# Fitting a nanobody to a helical face of an Mrr domain protein

The surface covered by this nanobody was made of helical segments and a short loop, with small and nonpolar residues lying among a few polar ones. It belonged to a restriction endonuclease type IV Mrr domain-containing protein.

Target sequence: MADREKIKAFVQDVLGCGCAEEVFKVIELRHKRKGDVKYDRINIGNRLLVYVLRADDPAFIGEELPGMLSEGLKERDSGGFNRFRLVLATGVPSAGVAATNAYKATGLADDRLFLHVVHPAQIKF

Starting nanobody: QVQLQESGGGLVQAGGSLRLSCAGSGRTFSLMPMAWFRQAPGKEREFVSSIVWRSGFTVYRDSVKGRFTIARDNAANAVYLQMNSLKPEDTAVYYCAAVDRRSYDLYWGQGTQVTVSS

Residues are numbered sequentially along each chain, without an antibody numbering scheme. Of the nanobody's three binding loops, CDR1 initially rested on target Ala102 and Ala105, CDR2 followed the target helix from Glu63 to Ser70, and CDR3 reached target Pro58, Ser94, Ala98 and Asn101.

All structures and outcomes here were computed predictions, assessed at the interface rather than measured. Each candidate was made from the baseline, the best design so far, and its swaps were carried forward only if it scored better.

## CDR2 and its neighbours

Val59Tyr/Ser103Met gave a poorer predicted binder. In CDR2, Val59 had rested against target Leu108, while Ser103 of CDR3 only grazed target Val97. The candidate could not be placed reliably on the target. Tyrosine may have been too bulky for valine's site, though the two swaps were not separated.

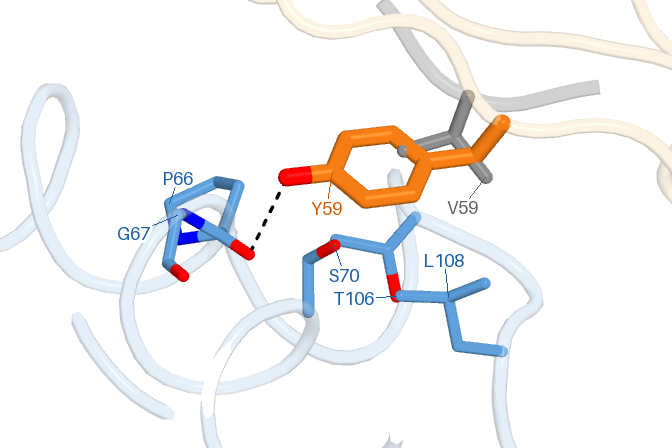
Val59Tyr is shown near target Pro66, Thr106 and Leu108, with the old side chain gray, the new one orange and target residues blue. Each close-up shows one of several predicted models, with close polar atoms joined by dashes; some don't hold up in repeat predictions, and the text doesn't count them.

For Ala35Val/Ser55Gly, the predicted effect was negative. Binder Ala35 had brushed target Ala105, and the Ser55 backbone had hydrogen-bonded to target Glu63. No dependable complex emerged. Glycine retains the backbone groups, but its flexibility might have loosened CDR2.

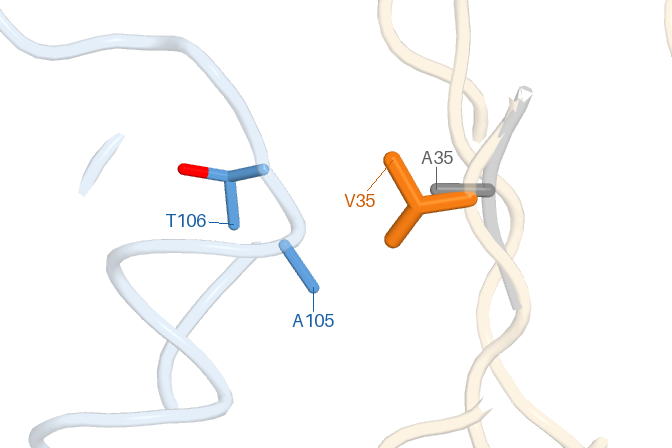
Ala35Val is overlaid on the baseline pose beside target Ala105 and Thr106.

Val52Tyr was predicted to be harmful. This CDR2 valine had nestled against target Glu63 and Pro66, and its replacement alone left the binding position uncertain. The space probably could not accommodate an aromatic ring.

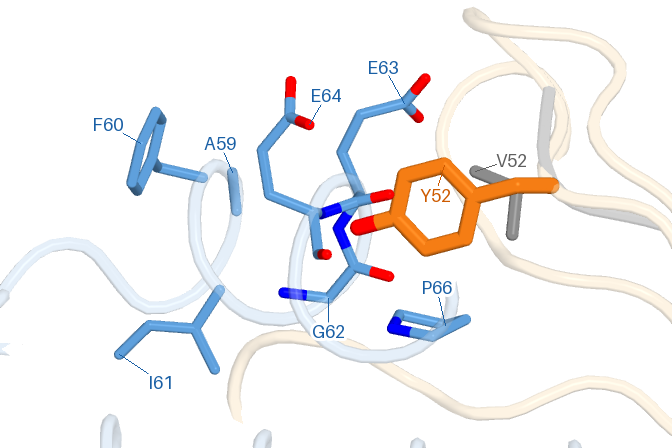
Val52Tyr is overlaid on the baseline pose near target Gly62, Glu63 and Pro66.

Ser55Met/Leu106Val was inferior by the score. It altered the residue bonded to target Glu63 and shortened a CDR3 leucine that lightly touched target Asn101 and Ala105. Without a trustworthy model of the new contacts, the cause remained open.

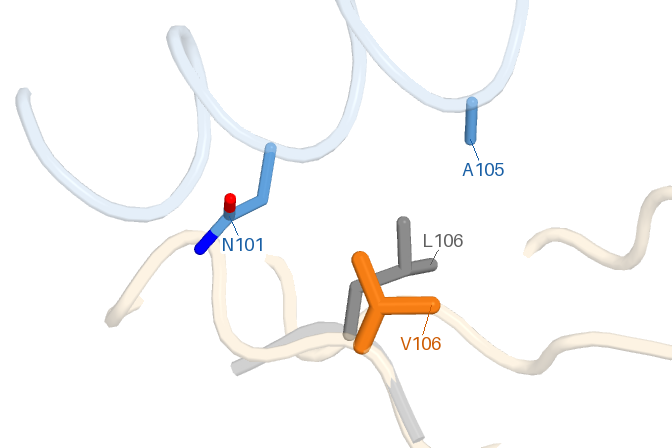
Leu106Val is overlaid on the baseline pose beside target Asn101 and Ala105.

## The three loops along the helices

Met32Trp was predicted to be harmless, scoring about the same as the baseline, and was not kept. In CDR1, methionine had skimmed target Ala59 and Gly62, whereas tryptophan settled against that glycine. Glycine leaves helix backbone exposed for a ring to cover, but the closer contact brought no evident gain.

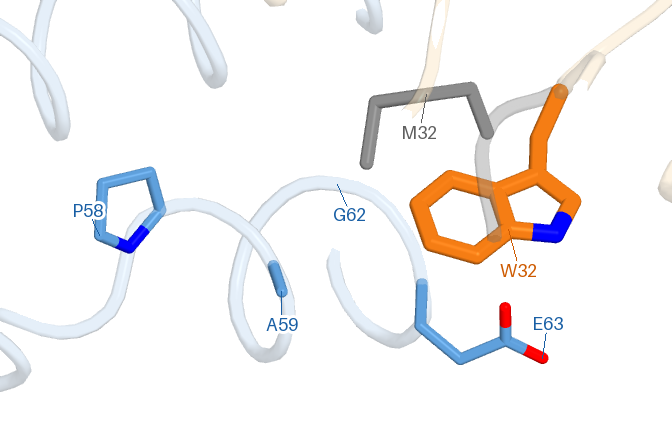
Met32Trp is shown with target Ala59, Gly62 and Glu63.

Phe57Trp/Leu106Pro had a negative predicted effect. The CDR2 phenylalanine had lain across target Pro66, Gly67 and Ser70, but the candidate found no convincing orientation. The larger ring may have fitted badly, or proline may have distorted CDR3.

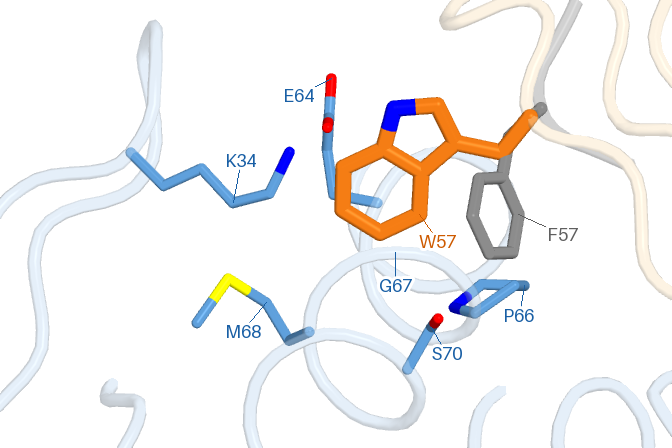
Phe57Trp is overlaid on the baseline pose near target Pro66, Gly67 and Ser70.

With Pro33Gly/Ser55Thr, the nanobody became a poorer predicted binder. Pro33 of CDR1 had covered target Ala102 and Ala105, and the new contacts were unresolved. Glycine removes both nonpolar surface and rigidity, a plausible cost, although the CDR2 threonine could also have contributed.

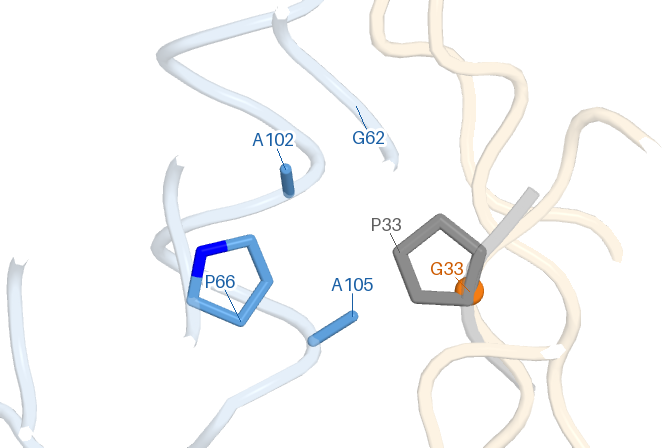
Pro33Gly is overlaid on the baseline pose beside target Ala102 and Ala105.

Pro33Glu/Arg54Gln scored as inferior to the baseline. Glutamate would have brought a charge toward the same target alanines, which cannot compensate for it, while glutamine replaced a CDR2 arginine that had leaned on target Glu63. Either could explain why no reliable complex was predicted.

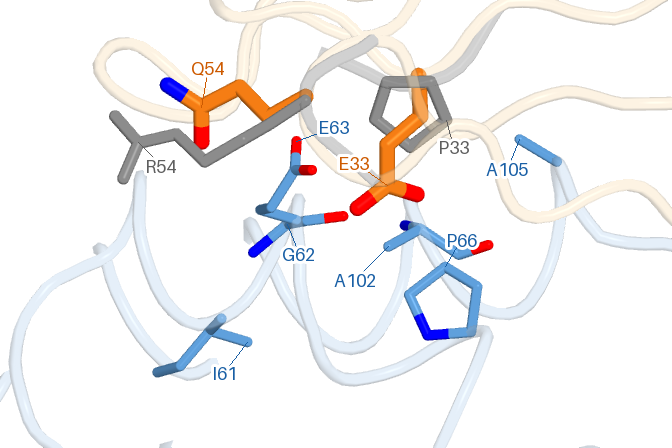
Pro33Glu/Arg54Gln is overlaid on the baseline pose near target Glu63, Ala102 and Ala105.

The predicted effect of Val52Asn/Leu106Thr was negative. Two nonpolar side chains became polar, one facing target Glu63 and Pro66 and the other near target Asn101 and Ala105. Placement became doubtful. Taken with the earlier tyrosine, this suggested that binder position 52 suited a compact, nonpolar residue.

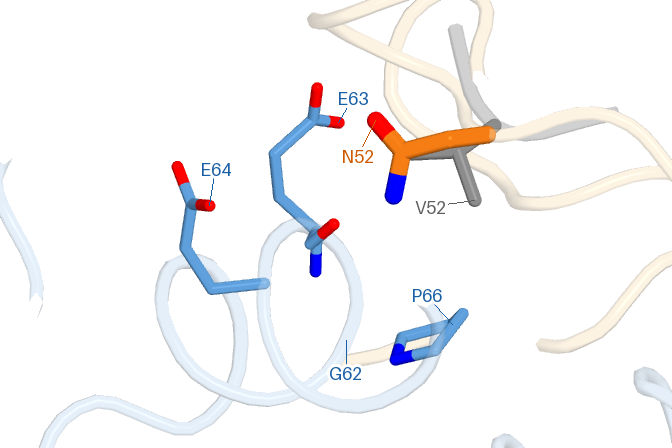
Val52Asn is overlaid on the baseline pose beside target Glu63 and Pro66.

Pro33Arg/Leu106Met was predicted to be harmful. No secure arrangement replaced proline's contacts with the target alanines. Both charges had now fared poorly at binder position 33, consistent with a nonpolar site, although each came with a second swap.

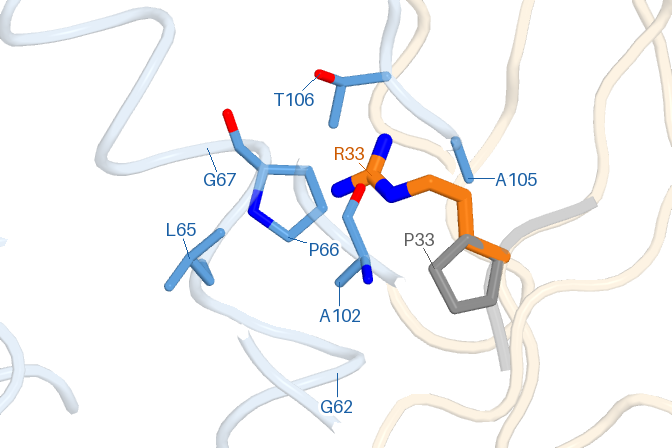
Pro33Arg is overlaid on the baseline pose near target Pro66, Ala102 and Thr106.

Tyr104Trp/Leu106Gln yielded a poorer predicted binder. Tyr104 of CDR3 had spanned target Pro58, Ser94 and Ala98, with its backbone hydrogen-bonded to target Asn101. The candidate's contacts could not be established. Tryptophan may have had an unsuitable shape, or the loss of leucine may have mattered.

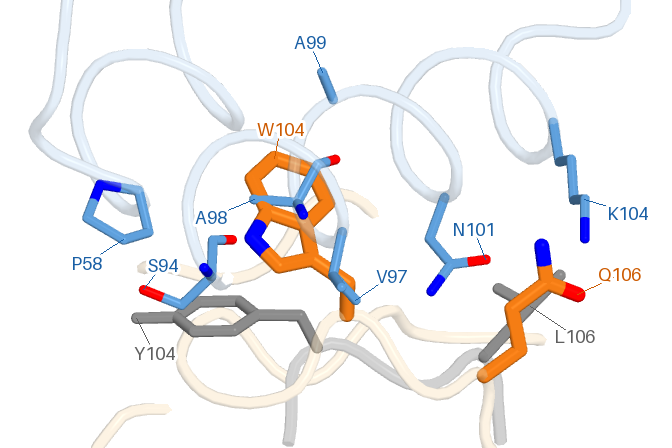
Tyr104Trp/Leu106Gln is overlaid on the baseline pose near target Pro58, Ala98 and Asn101.

Ser50Tyr/Arg54Asn proved inferior by the score. In CDR2, Ser50 had just reached target Ala105 and Thr106, and Arg54 had met target Glu63. Crowding by tyrosine or loss of arginine's reach might account for the poorly defined complex.

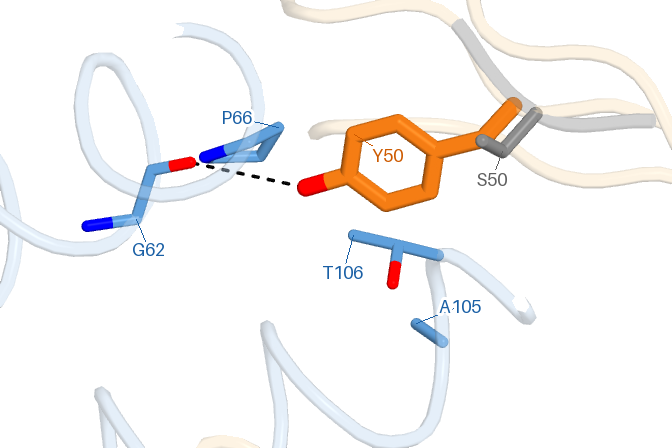
Ser50Tyr is shown with target Pro66, Ala105 and Thr106.

## CDR3 and the edge of the interface

Ser103Asp/Asp105Gly produced a far better predicted binder and became the baseline. These CDR3 positions made only glancing contact with target Val97 and Asn101, respectively, both before and after. Elsewhere, binder Met32 gained packing against target Ala59.

Those contacts hardly explained so large a gain. Moving the negative charge and admitting a flexible glycine may have helped the loop settle on either side of binder Tyr104, but neither swap could be credited alone.

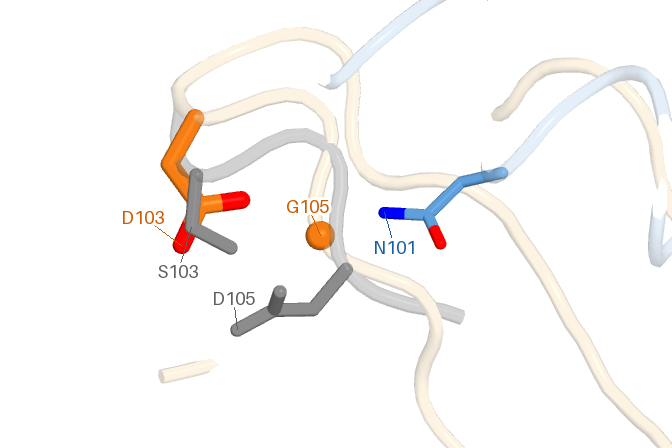
Ser103Asp/Asp105Gly is shown with target Asn101.

For Tyr104Arg, the predicted effect was strongly negative. In the new baseline, tyrosine had contacted target Pro58, Ala59, Ser94 and Ala98 and kept its backbone bond to target Asn101. With arginine, no credible binding mode remained. This single swap suggested that a flexible, charged chain could not replace the ring over these small residues.

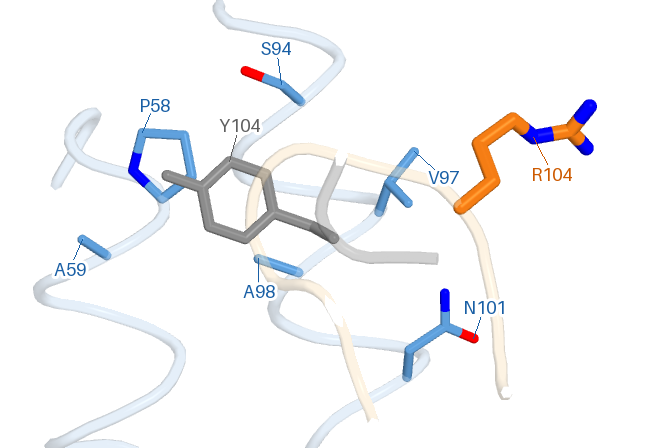
Tyr104Arg is overlaid on the baseline pose near target Pro58, Ala59, Ser94 and Ala98.

Trp53Ile was predicted to be helpful and joined the baseline. Neither residue at this CDR2 position touched the target consistently, so direct contacts offered no explanation. An influence on the shape of the loop was possible.

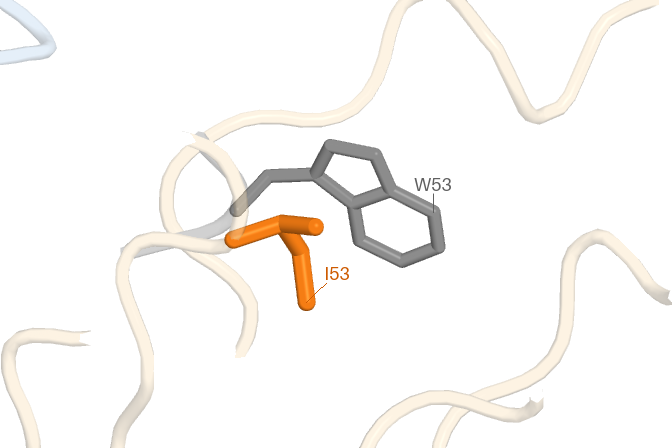
Trp53Ile is shown with no target residue close enough to draw.

## CDR1 and CDR2 around target Ala102 to Thr106

Ala35Val/Ser50Asn was far inferior by the score. Binder Ser50 had by now packed against target Thr106 and hydrogen-bonded to its backbone, while Ala35 grazed target Ala105. The candidate had no well-supported placement. Both swaps added bulk, and the earlier enlargements at these positions had likewise suggested limited room.

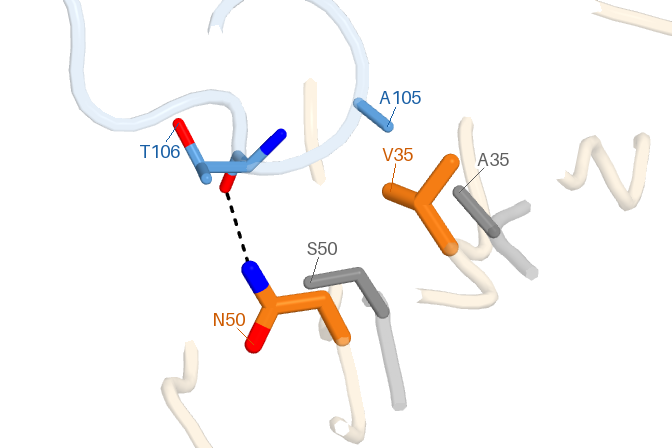
Ala35Val/Ser50Asn is shown with target Ala105 and Thr106.

Pro33Ile/Arg102Ser had a positive predicted effect, and both swaps were kept. Isoleucine preserved proline's contact with target Ala102, while binder position 102, in CDR3, had no stable contact before or after. The gain came despite the loss of the Ser50 hydrogen bond to target Thr106. Isoleucine plausibly suited the nonpolar patch, but the contacts did not reveal which swap helped.

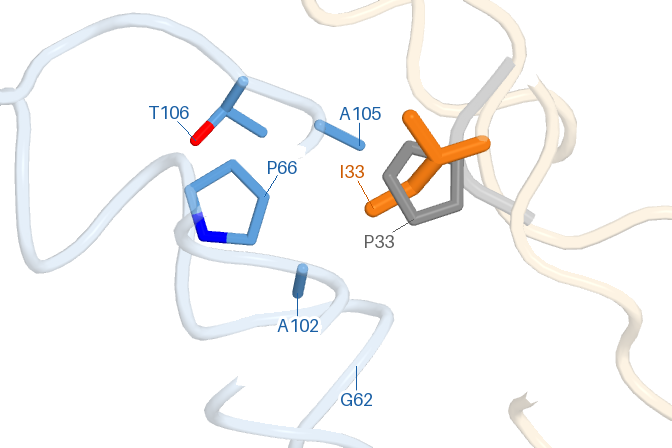
Pro33Ile is shown with target Pro66, Ala102 and Ala105.

Ile33Tyr/Phe57Gln made a far poorer predicted binder. Tyrosine retained the contact with target Ala102, reached target Gly62, Pro66 and Thr106, and hydrogen-bonded to that glycine's backbone. However, glutamine only brushed target Pro66 and Gly67, where phenylalanine had packed, and binder Val52 lost its packing against that proline. Losses along CDR2 may have outweighed the new CDR1 contacts.

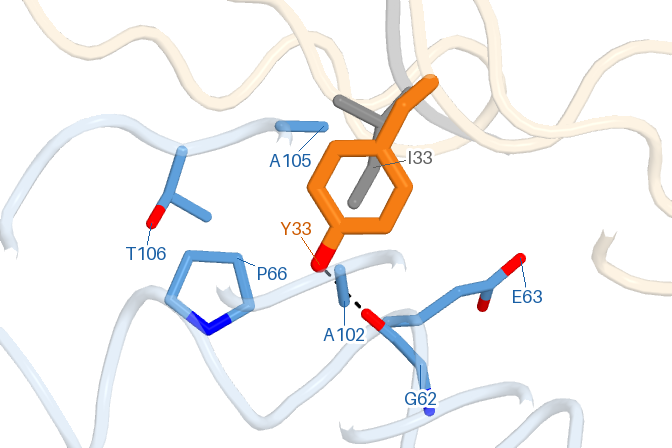
Ile33Tyr is shown with target Gly62, Pro66, Ala102 and Thr106.

## The interface as a whole

The best design carried Pro33Ile/Trp53Ile/Arg102Ser/Ser103Asp/Asp105Gly. It was a far better predicted binder than the starting nanobody, and its interface was modelled with confidence.

Final nanobody: QVQLQESGGGLVQAGGSLRLSCAGSGRTFSLMIMAWFRQAPGKEREFVSSIVIRSGFTVYRDSVKGRFTIARDNAANAVYLQMNSLKPEDTAVYYCAAVDRSDYGLYWGQGTQVTVSS

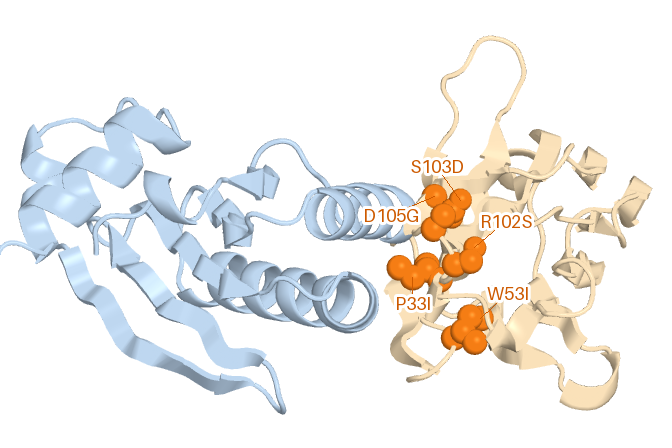
The final complex is shown with the target pale blue, the binder pale orange and side chains that differ from the start as orange spheres.

The predictions favored aromatic and nonpolar cover for this helical surface. Binder Tyr104 lay over target Pro58, Ala59, Ser94 and Ala98, while Val52 and Phe57 shared target Pro66. Binder Ile33 met target Ala102, and Met32 covered target Ala59 and Gly62. Framework Phe37 and Phe47, with CDR2 Val59, covered the target from Ala105 to Leu108, and binder Val99 and Leu106 both met target Asn101. Target Glu63 supplied a charged partner, packing against binder Arg54 and forming a salt bridge with binder Arg101.

Single swaps supported tyrosine at binder position 104, compact valine at 52 and isoleucine at 53, while 32 tolerated a larger ring. Paired swaps favored Asp103 with Gly105, and Ile33 with Ser102, so positions with little direct contact also deserved attention. Less conclusively, the predictions favored keeping binder Phe57 and Leu106 and avoiding added bulk at 35 and 50, or charge, glycine or tyrosine at 33.